Scientist: The target is a FeoA-like domain protein from Helicobacter, of a family linked to ferrous iron transport. The site spans several strands and their neighbouring helices and loops.

The target sequence is: MTINSLKDGEYGVIARIDANEKMRERLFSFGLVKSSHIKRVKSSLGGSTILVEIDRSCVALRAEEAESIIIQKG

The starting minibinder, 94 residues long, is: GFQESDFNVNDPDPIYYLAQDENGNLWVPVPVDPNAKPPKGRIKRVKRKDARKTLKAAIKFVKKAKKYVSKKKRKRDKKDLEDLIELLEVILAQ

Backbone model:
Amino acid sequence: MTINSLKDGEYGVIARIDANEKMRERLFSFGLVKSSHIKRVKSSLGGSTILVEIDRSCVALRAEEAESIIIQKG
Amino acid sequence: GFQESDFNVNDPDPIYYLAQDENGNLWVPVPVDPNAKPPKGRIKRVKRKDARKTLKAAIKFVKKAKKYVSKKKRKRDKKDLEDLIELLEVILAQ
């Protein structure tokens, strides 16, 4: 499942990131890596931007990035 | 925590990011070159208490970027930038 499958307030553990090397490295710099805990905080009204929490920091991800993040629901 | 290098790479897409770190600093898009096509931006860190001018500038910049992608018929990018504007405006109103 991906982070798009979570409801607001739910969280999971990142299993992998299915993206090209450049996108994986960028997401890695935000702490988005295998085994990280990620919480879906809120989506925008349009649903194409997802605010996530990692290590008590929040990052707004675009929909393309969120679709690349494969999780196991925690 | 975040560093500016986490956002500001030689990637045309840094303008789509918005973050708040554990210390309450905001990380917001600002213009680098207002005449670039596509619009060129970077992510700037600013303390929450000092963010008002930077948030206003960020909203103006992202609105300009939205006009560019709309003219190029990049519908998904347009939606992403509309959502980013919404989030920036919510933060500004606080």
């Amino acid at each position: 499942m991906t982070i798009n499958s979570l409801k607001d307030g739910e969280y999971g553990v990142i299993a992998r990131i299915d993206a090209n090397e450049k996108m994986r490295e960028r997401l890695f710099s935000f702490g988005l890596v295998k085994s990280s805990h990620i919480k879906r905080v809120k989506s925008s009204l349009g649903g194409s931007t997802i605010l996530v929490e990692i290590d008590r920091s929040c990052v707004a991800l675009r929909a393309e990035e969120a679709e690349s993040i494969i999780i196991q629901k925690g | 925590g975040f560093q500016e290098s986490d956002f500001n790479v030689n990637d045309p897409d840094p303008i789509y990011y918005l973050a708040q770190d554990e210390n309450g600093n905001l990380w917001v898009p600002v213009p680098v070159d207002p005449n670039a096509k596509p619009p060129k931006g970077r992510i700037k860190r600013v303390k929450r208490k000092d963010a008002r001018k930077t948030l206003k500038a960020a909203i103006k910049f992202v609105k300009k970027a939205k006009k560019y992608v709309s003219k190029k018929k990049r519908k998904r990018d347009k939606k992403d930038l509309e959502d980013l504007i919404e989030l920036l405006e919510v933060i500004l109103a606080q």

Colleague: All structures and outcomes here are computed predictions, not assay measurements. Each variant is compared with the incumbent, the best design so far.

Scientist: Binder loop residue F2 rests against target F30, S57 and V59, while strand residue L18 pairs its backbone with target A60. What do F2Y and L18F do?

Colleague: The modelled interaction gets weaker, and no reliable pose emerges. The added hydroxyl or the bulkier strand residue could be responsible.

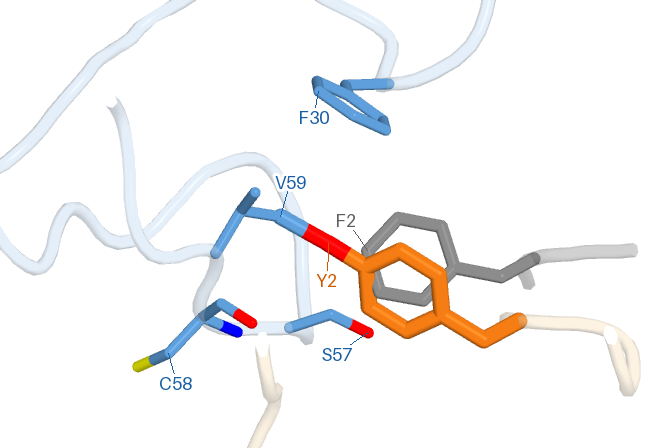
F2Y is shown by target F30, S57 and V59, with the old side chain gray, the new one orange and target residues blue. In every panel, a dashed line is a polar contact in that particular model; some don't hold up in repeat predictions, and the text doesn't count them.

Scientist: In a binder loop, Y16 lies against target R62. What about Y16E?

Colleague: The modelled interaction gets stronger, making this the incumbent. E16 forms a salt bridge with target R26, so complementary charge probably helps. Binder P12 gains a backbone hydrogen bond to target R62 and binder P14 meets target T49, although binder D13 approaches the like-charged target E65.

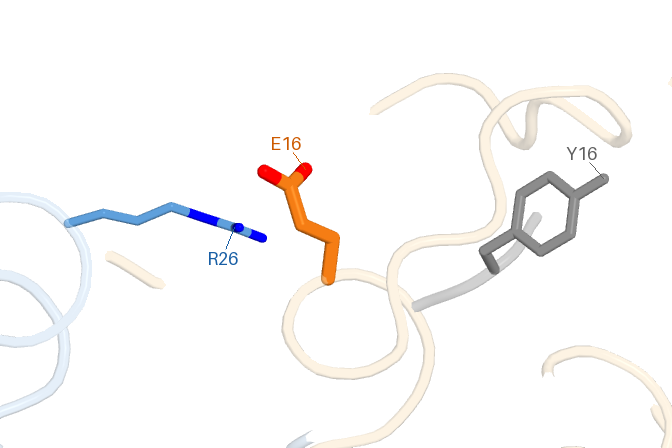
Y16E is shown with target R26.

Scientist: And P12G, at the loop proline now bonded to target R62?

Colleague: That makes the modelled interaction much weaker, with no dependable placement. Glycine may loosen a loop that proline holds in shape.

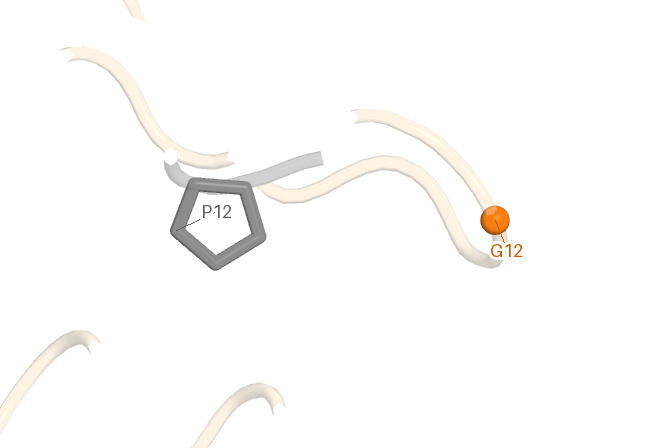
P12G is shown, with no target residue near enough to draw.

Scientist: Binder G1 only grazes target S29 and F30. How does G1Y fare?

Colleague: The modelled interaction weakens. Y1 makes a backbone hydrogen bond with target S29, and binder D80 leans on target R62, but binder L18 and L87 lose target L51. That lost hydrophobic packing may outweigh the gains.

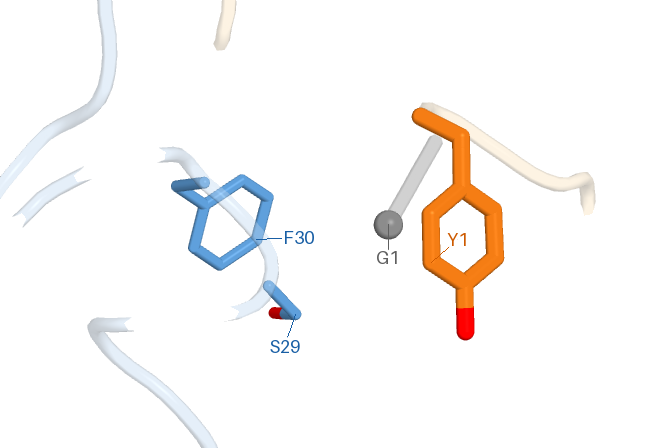
G1Y is shown with target S29 and F30.

Scientist: Binder loop residue I15 touches target F30, V59 and L61 and pairs with A60, while binder E16 bridges to target R26. What follows from I15V with E16F?

Colleague: A weaker modelled interaction. V15 touches target R26 and F30, and F16 touches F30 and V59. The salt bridge, the backbone bond at 15 and the contacts of binder P12 and P14 disappear, suggesting that the new packing cannot make up for them.

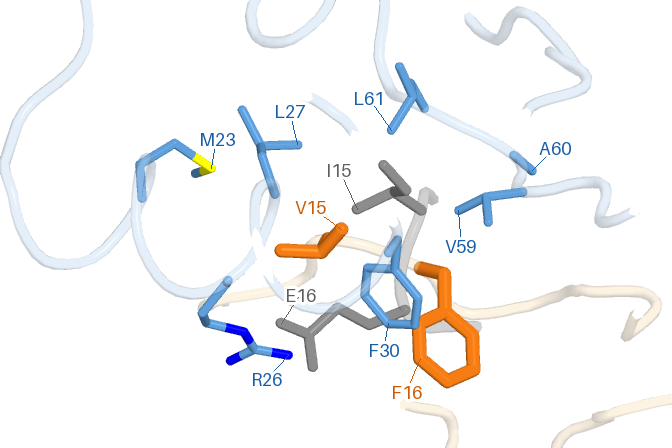
I15V and E16F are shown with target R26, F30 and V59.

Scientist: Suppose that same I15 takes the replacement I15K, alongside D77A at a binder helix position now lacking steady target contact.

Colleague: The modelled interaction strengthens, and both replacements carry forward. K15 keeps the bond to target A60, lies against L27, F30 and L61, and forms a salt bridge with E65. Lysine plausibly suits a greasy patch bordered by an acid. A77 makes no lasting contact, but its contribution cannot be separated.

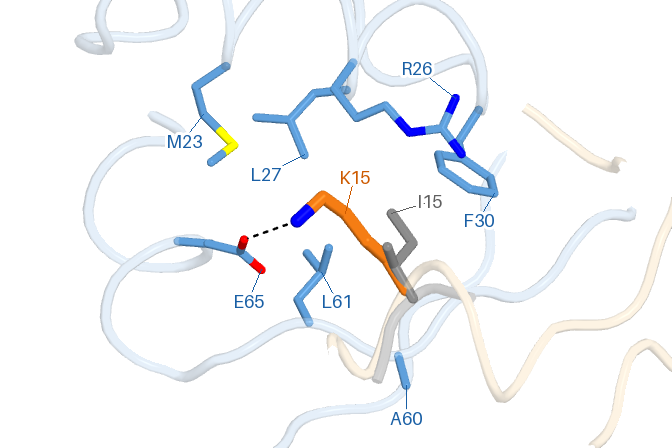
I15K is shown with target L27, F30, L61 and E65.

Scientist: Binder P14 touches target T49, A60 and R62, and binder helix residue R76 bridges to target E64 near the like-charged R62. What about P14G and R76W, plus K15I at the lysine just described?

Colleague: The modelled interaction becomes far weaker, without a convincing pose. Lost loop stiffness or lost salt bridges could contribute.

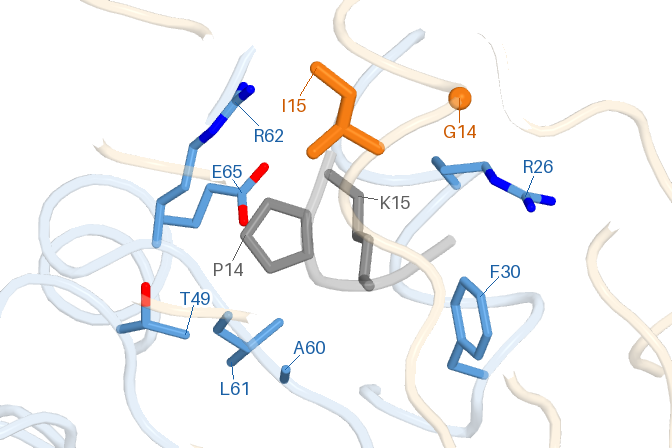
K15I and P14G are shown with target F30, T49, R62 and E65.

Scientist: What if K15 stays, leaving only P14G and R76W?

Colleague: Again the modelled interaction is much weaker and the placement uncertain. Keeping the lysine does not rescue this pair.

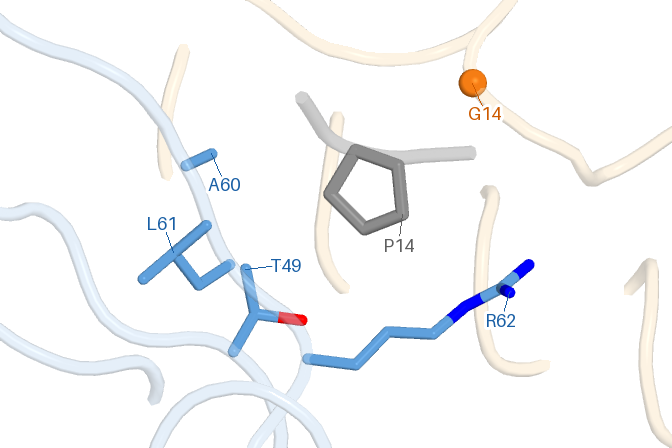
P14G is shown with target T49, A60 and R62.

Scientist: And P14G alone, changing just the proline against target T49, A60 and R62?

Colleague: It is enough to weaken the modelled interaction greatly, leaving no trustworthy pose. In this incumbent, the loop seems to rely on proline's packing or rigidity.

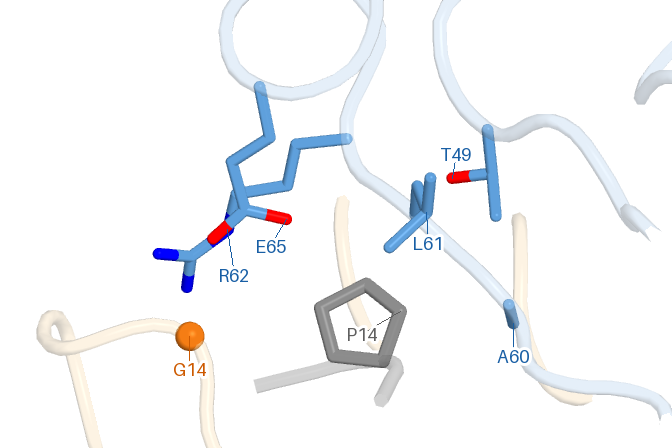
P14G is shown with target T49, A60, R62 and E65.

Scientist: Binder P12 now only brushes target R62, R76 pairs with target E64, and helix residue L87 touches target T49. What do P12G, R76I and L87D do together?

Colleague: They leave the modelled interaction far weaker, with no settled arrangement. P12G was already costly in an earlier background, and putting a charge at 87 may add to that.

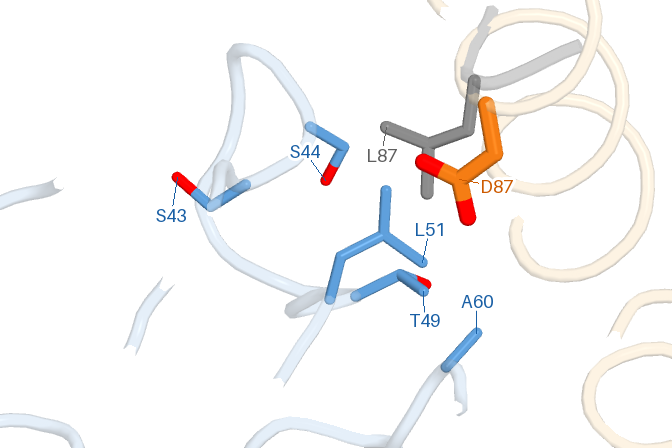
L87D is shown with target S43, T49 and L51.

Scientist: Back on the binder strand, L18 shares a backbone hydrogen bond with target A60. How about L18M?

Colleague: The modelled interaction gets much weaker. M18 touches target L51, but the backbone bond is gone. Methionine can make the same backbone bonds as leucine, so its side chain presumably shifts the strand.

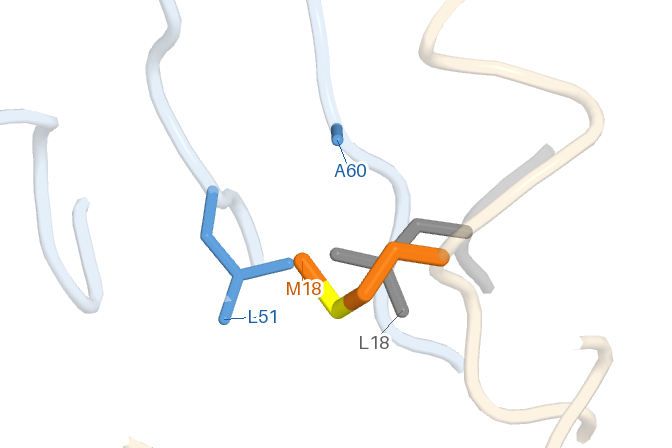
L18M is shown with target L51 and A60.

Scientist: Its strand neighbour A19 sits against target V59. What does A19Q bring?

Colleague: A far weaker modelled interaction. Q19 contacts target F30 instead, suggesting that a longer, polar side chain fits poorly on this hydrophobic spot.

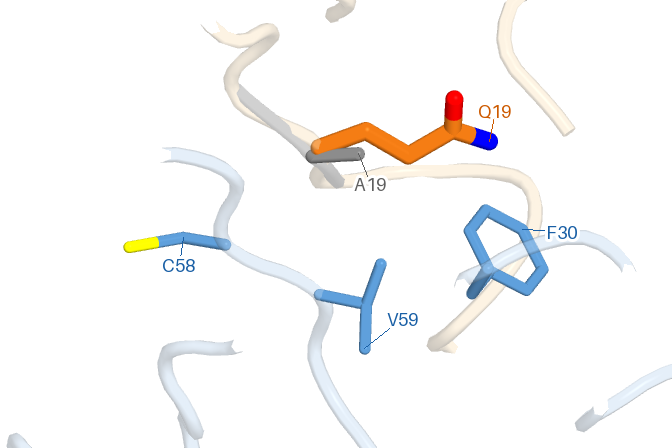
A19Q is shown with target F30, C58 and V59.

Scientist: In the binder loop, D13 is near target E65, P14 rests on target T49, A60 and R62, and E16 bridges to target R26. What about D13A, P14L and E16W?

Colleague: The modelled interaction weakens sharply, and no pose is credible. Any relief of charge repulsion is apparently outweighed by reshaping the loop or removing the salt bridge.

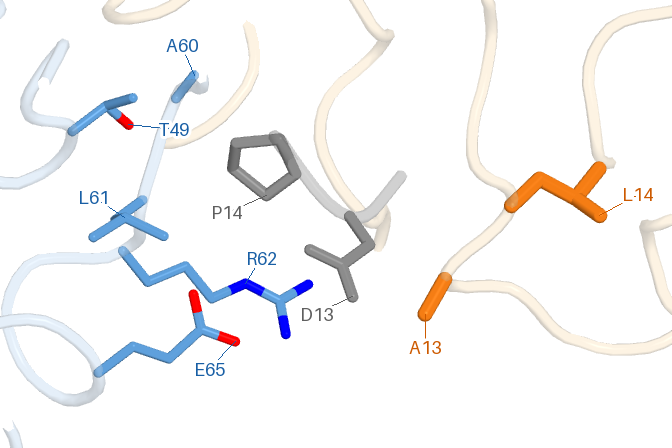
P14L and D13A are shown with target T49, R62 and E65.

Scientist: What happens with L87K alone, where the binder helix meets target T49?

Colleague: This variant's modelled interaction is much weaker, its position unresolved. Both charged replacements tried here accompany large losses, which suggests a preference for nonpolar packing, though only lysine is isolated.

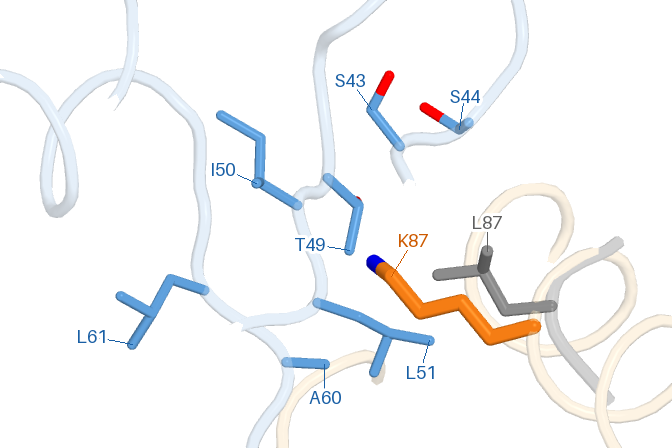
L87K is shown with target T49, I50 and L51.

Scientist: And D13G, at the binder loop acid near the like-charged target E65?

Colleague: The modelled interaction gets far weaker, with no reliable pose. The contacts do not explain this, since a repulsion is removed. Glycine may make the loop too mobile.

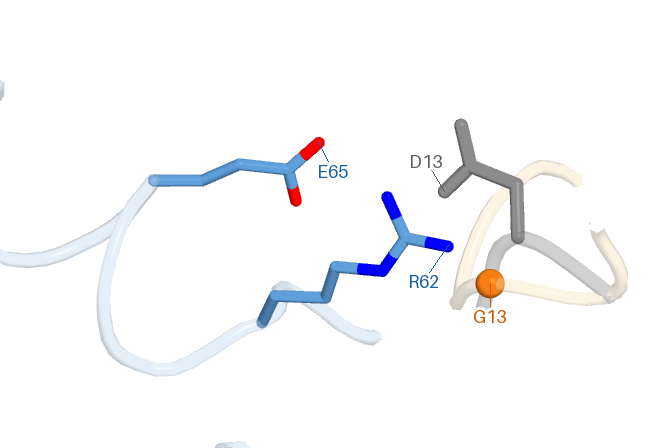
D13G is shown with target R62 and E65.

Scientist: Consider P14G and K15I with K73V. Binder P14 touches target T49, A60 and R62, K15 reaches the target's hydrophobic patch and E65, and helix residue K73 has no steady contact.

Colleague: The modelled interaction gets far stronger, and this variant becomes the incumbent. None of the new residues touches the target steadily. Binder D13 gains a salt bridge with target K22, plus packing and a backbone hydrogen bond with R26. Binder G1, E22 and D80 lose polar links to target S29, S57 and R62, respectively.

The loop probably rearranges. K73V is never tested alone, and the contacts do not reveal why this combination accommodates P14G when the earlier variants do not.

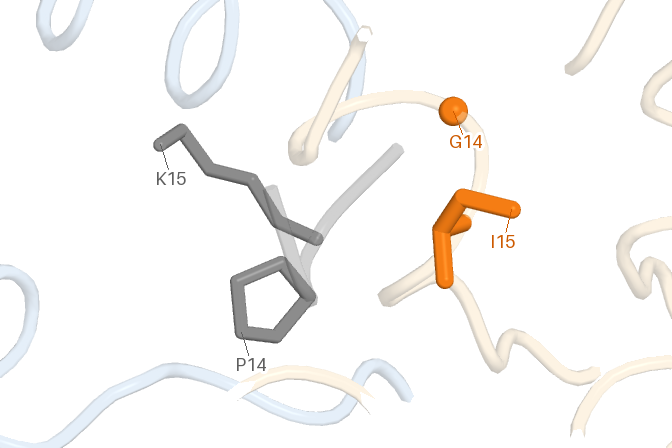
K15I and P14G are shown, with no target residue near enough to draw.

Scientist: Which design is best overall?

Colleague: That one, with a confidently predicted interface and a modelled interaction far stronger than at the start. It carries P14G, Y16E, K73V and D77A, with position 15 back to isoleucine.

Its sequence is: GFQESDFNVNDPDGIEYLAQDENGNLWVPVPVDPNAKPPKGRIKRVKRKDARKTLKAAIKFVKKAKKYVSKKVRKRAKKDLEDLIELLEVILAQ

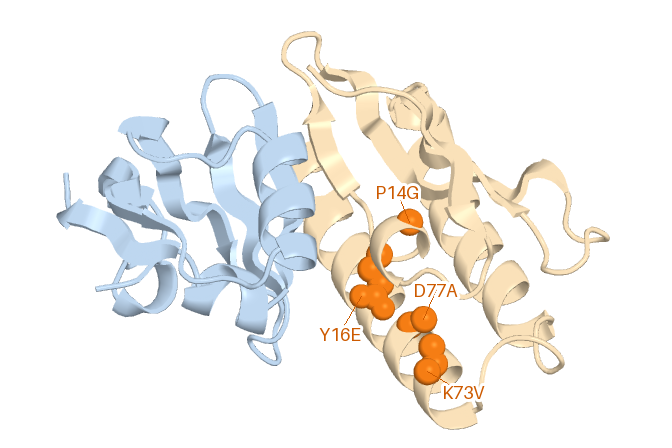
The whole final complex is shown with the target pale blue, the binder pale orange and side chains that differ from the start as orange spheres.

Scientist: So what does this target want from a binder?

Colleague: The predictions favor a binder strand whose L18 and Q20 backbones pair with target A60 and C58, with a small A19 against target V59. Aromatic binder residues F2 and Y17 cover target F30, while nonpolar L87, V90 and I91 on the binder helix meet target L51. They also favor acids at binder positions 13 and 16, facing the target's basic K22, R26 and R62, with proline kept at 12.

They disfavor methionine at binder position 18, glutamine at 19, charge at 87, tyrosine at 1 and glycine at 12 or 13. Positions 14 and 15 depend on context, so replacements there are best judged together with the changes that accompany them.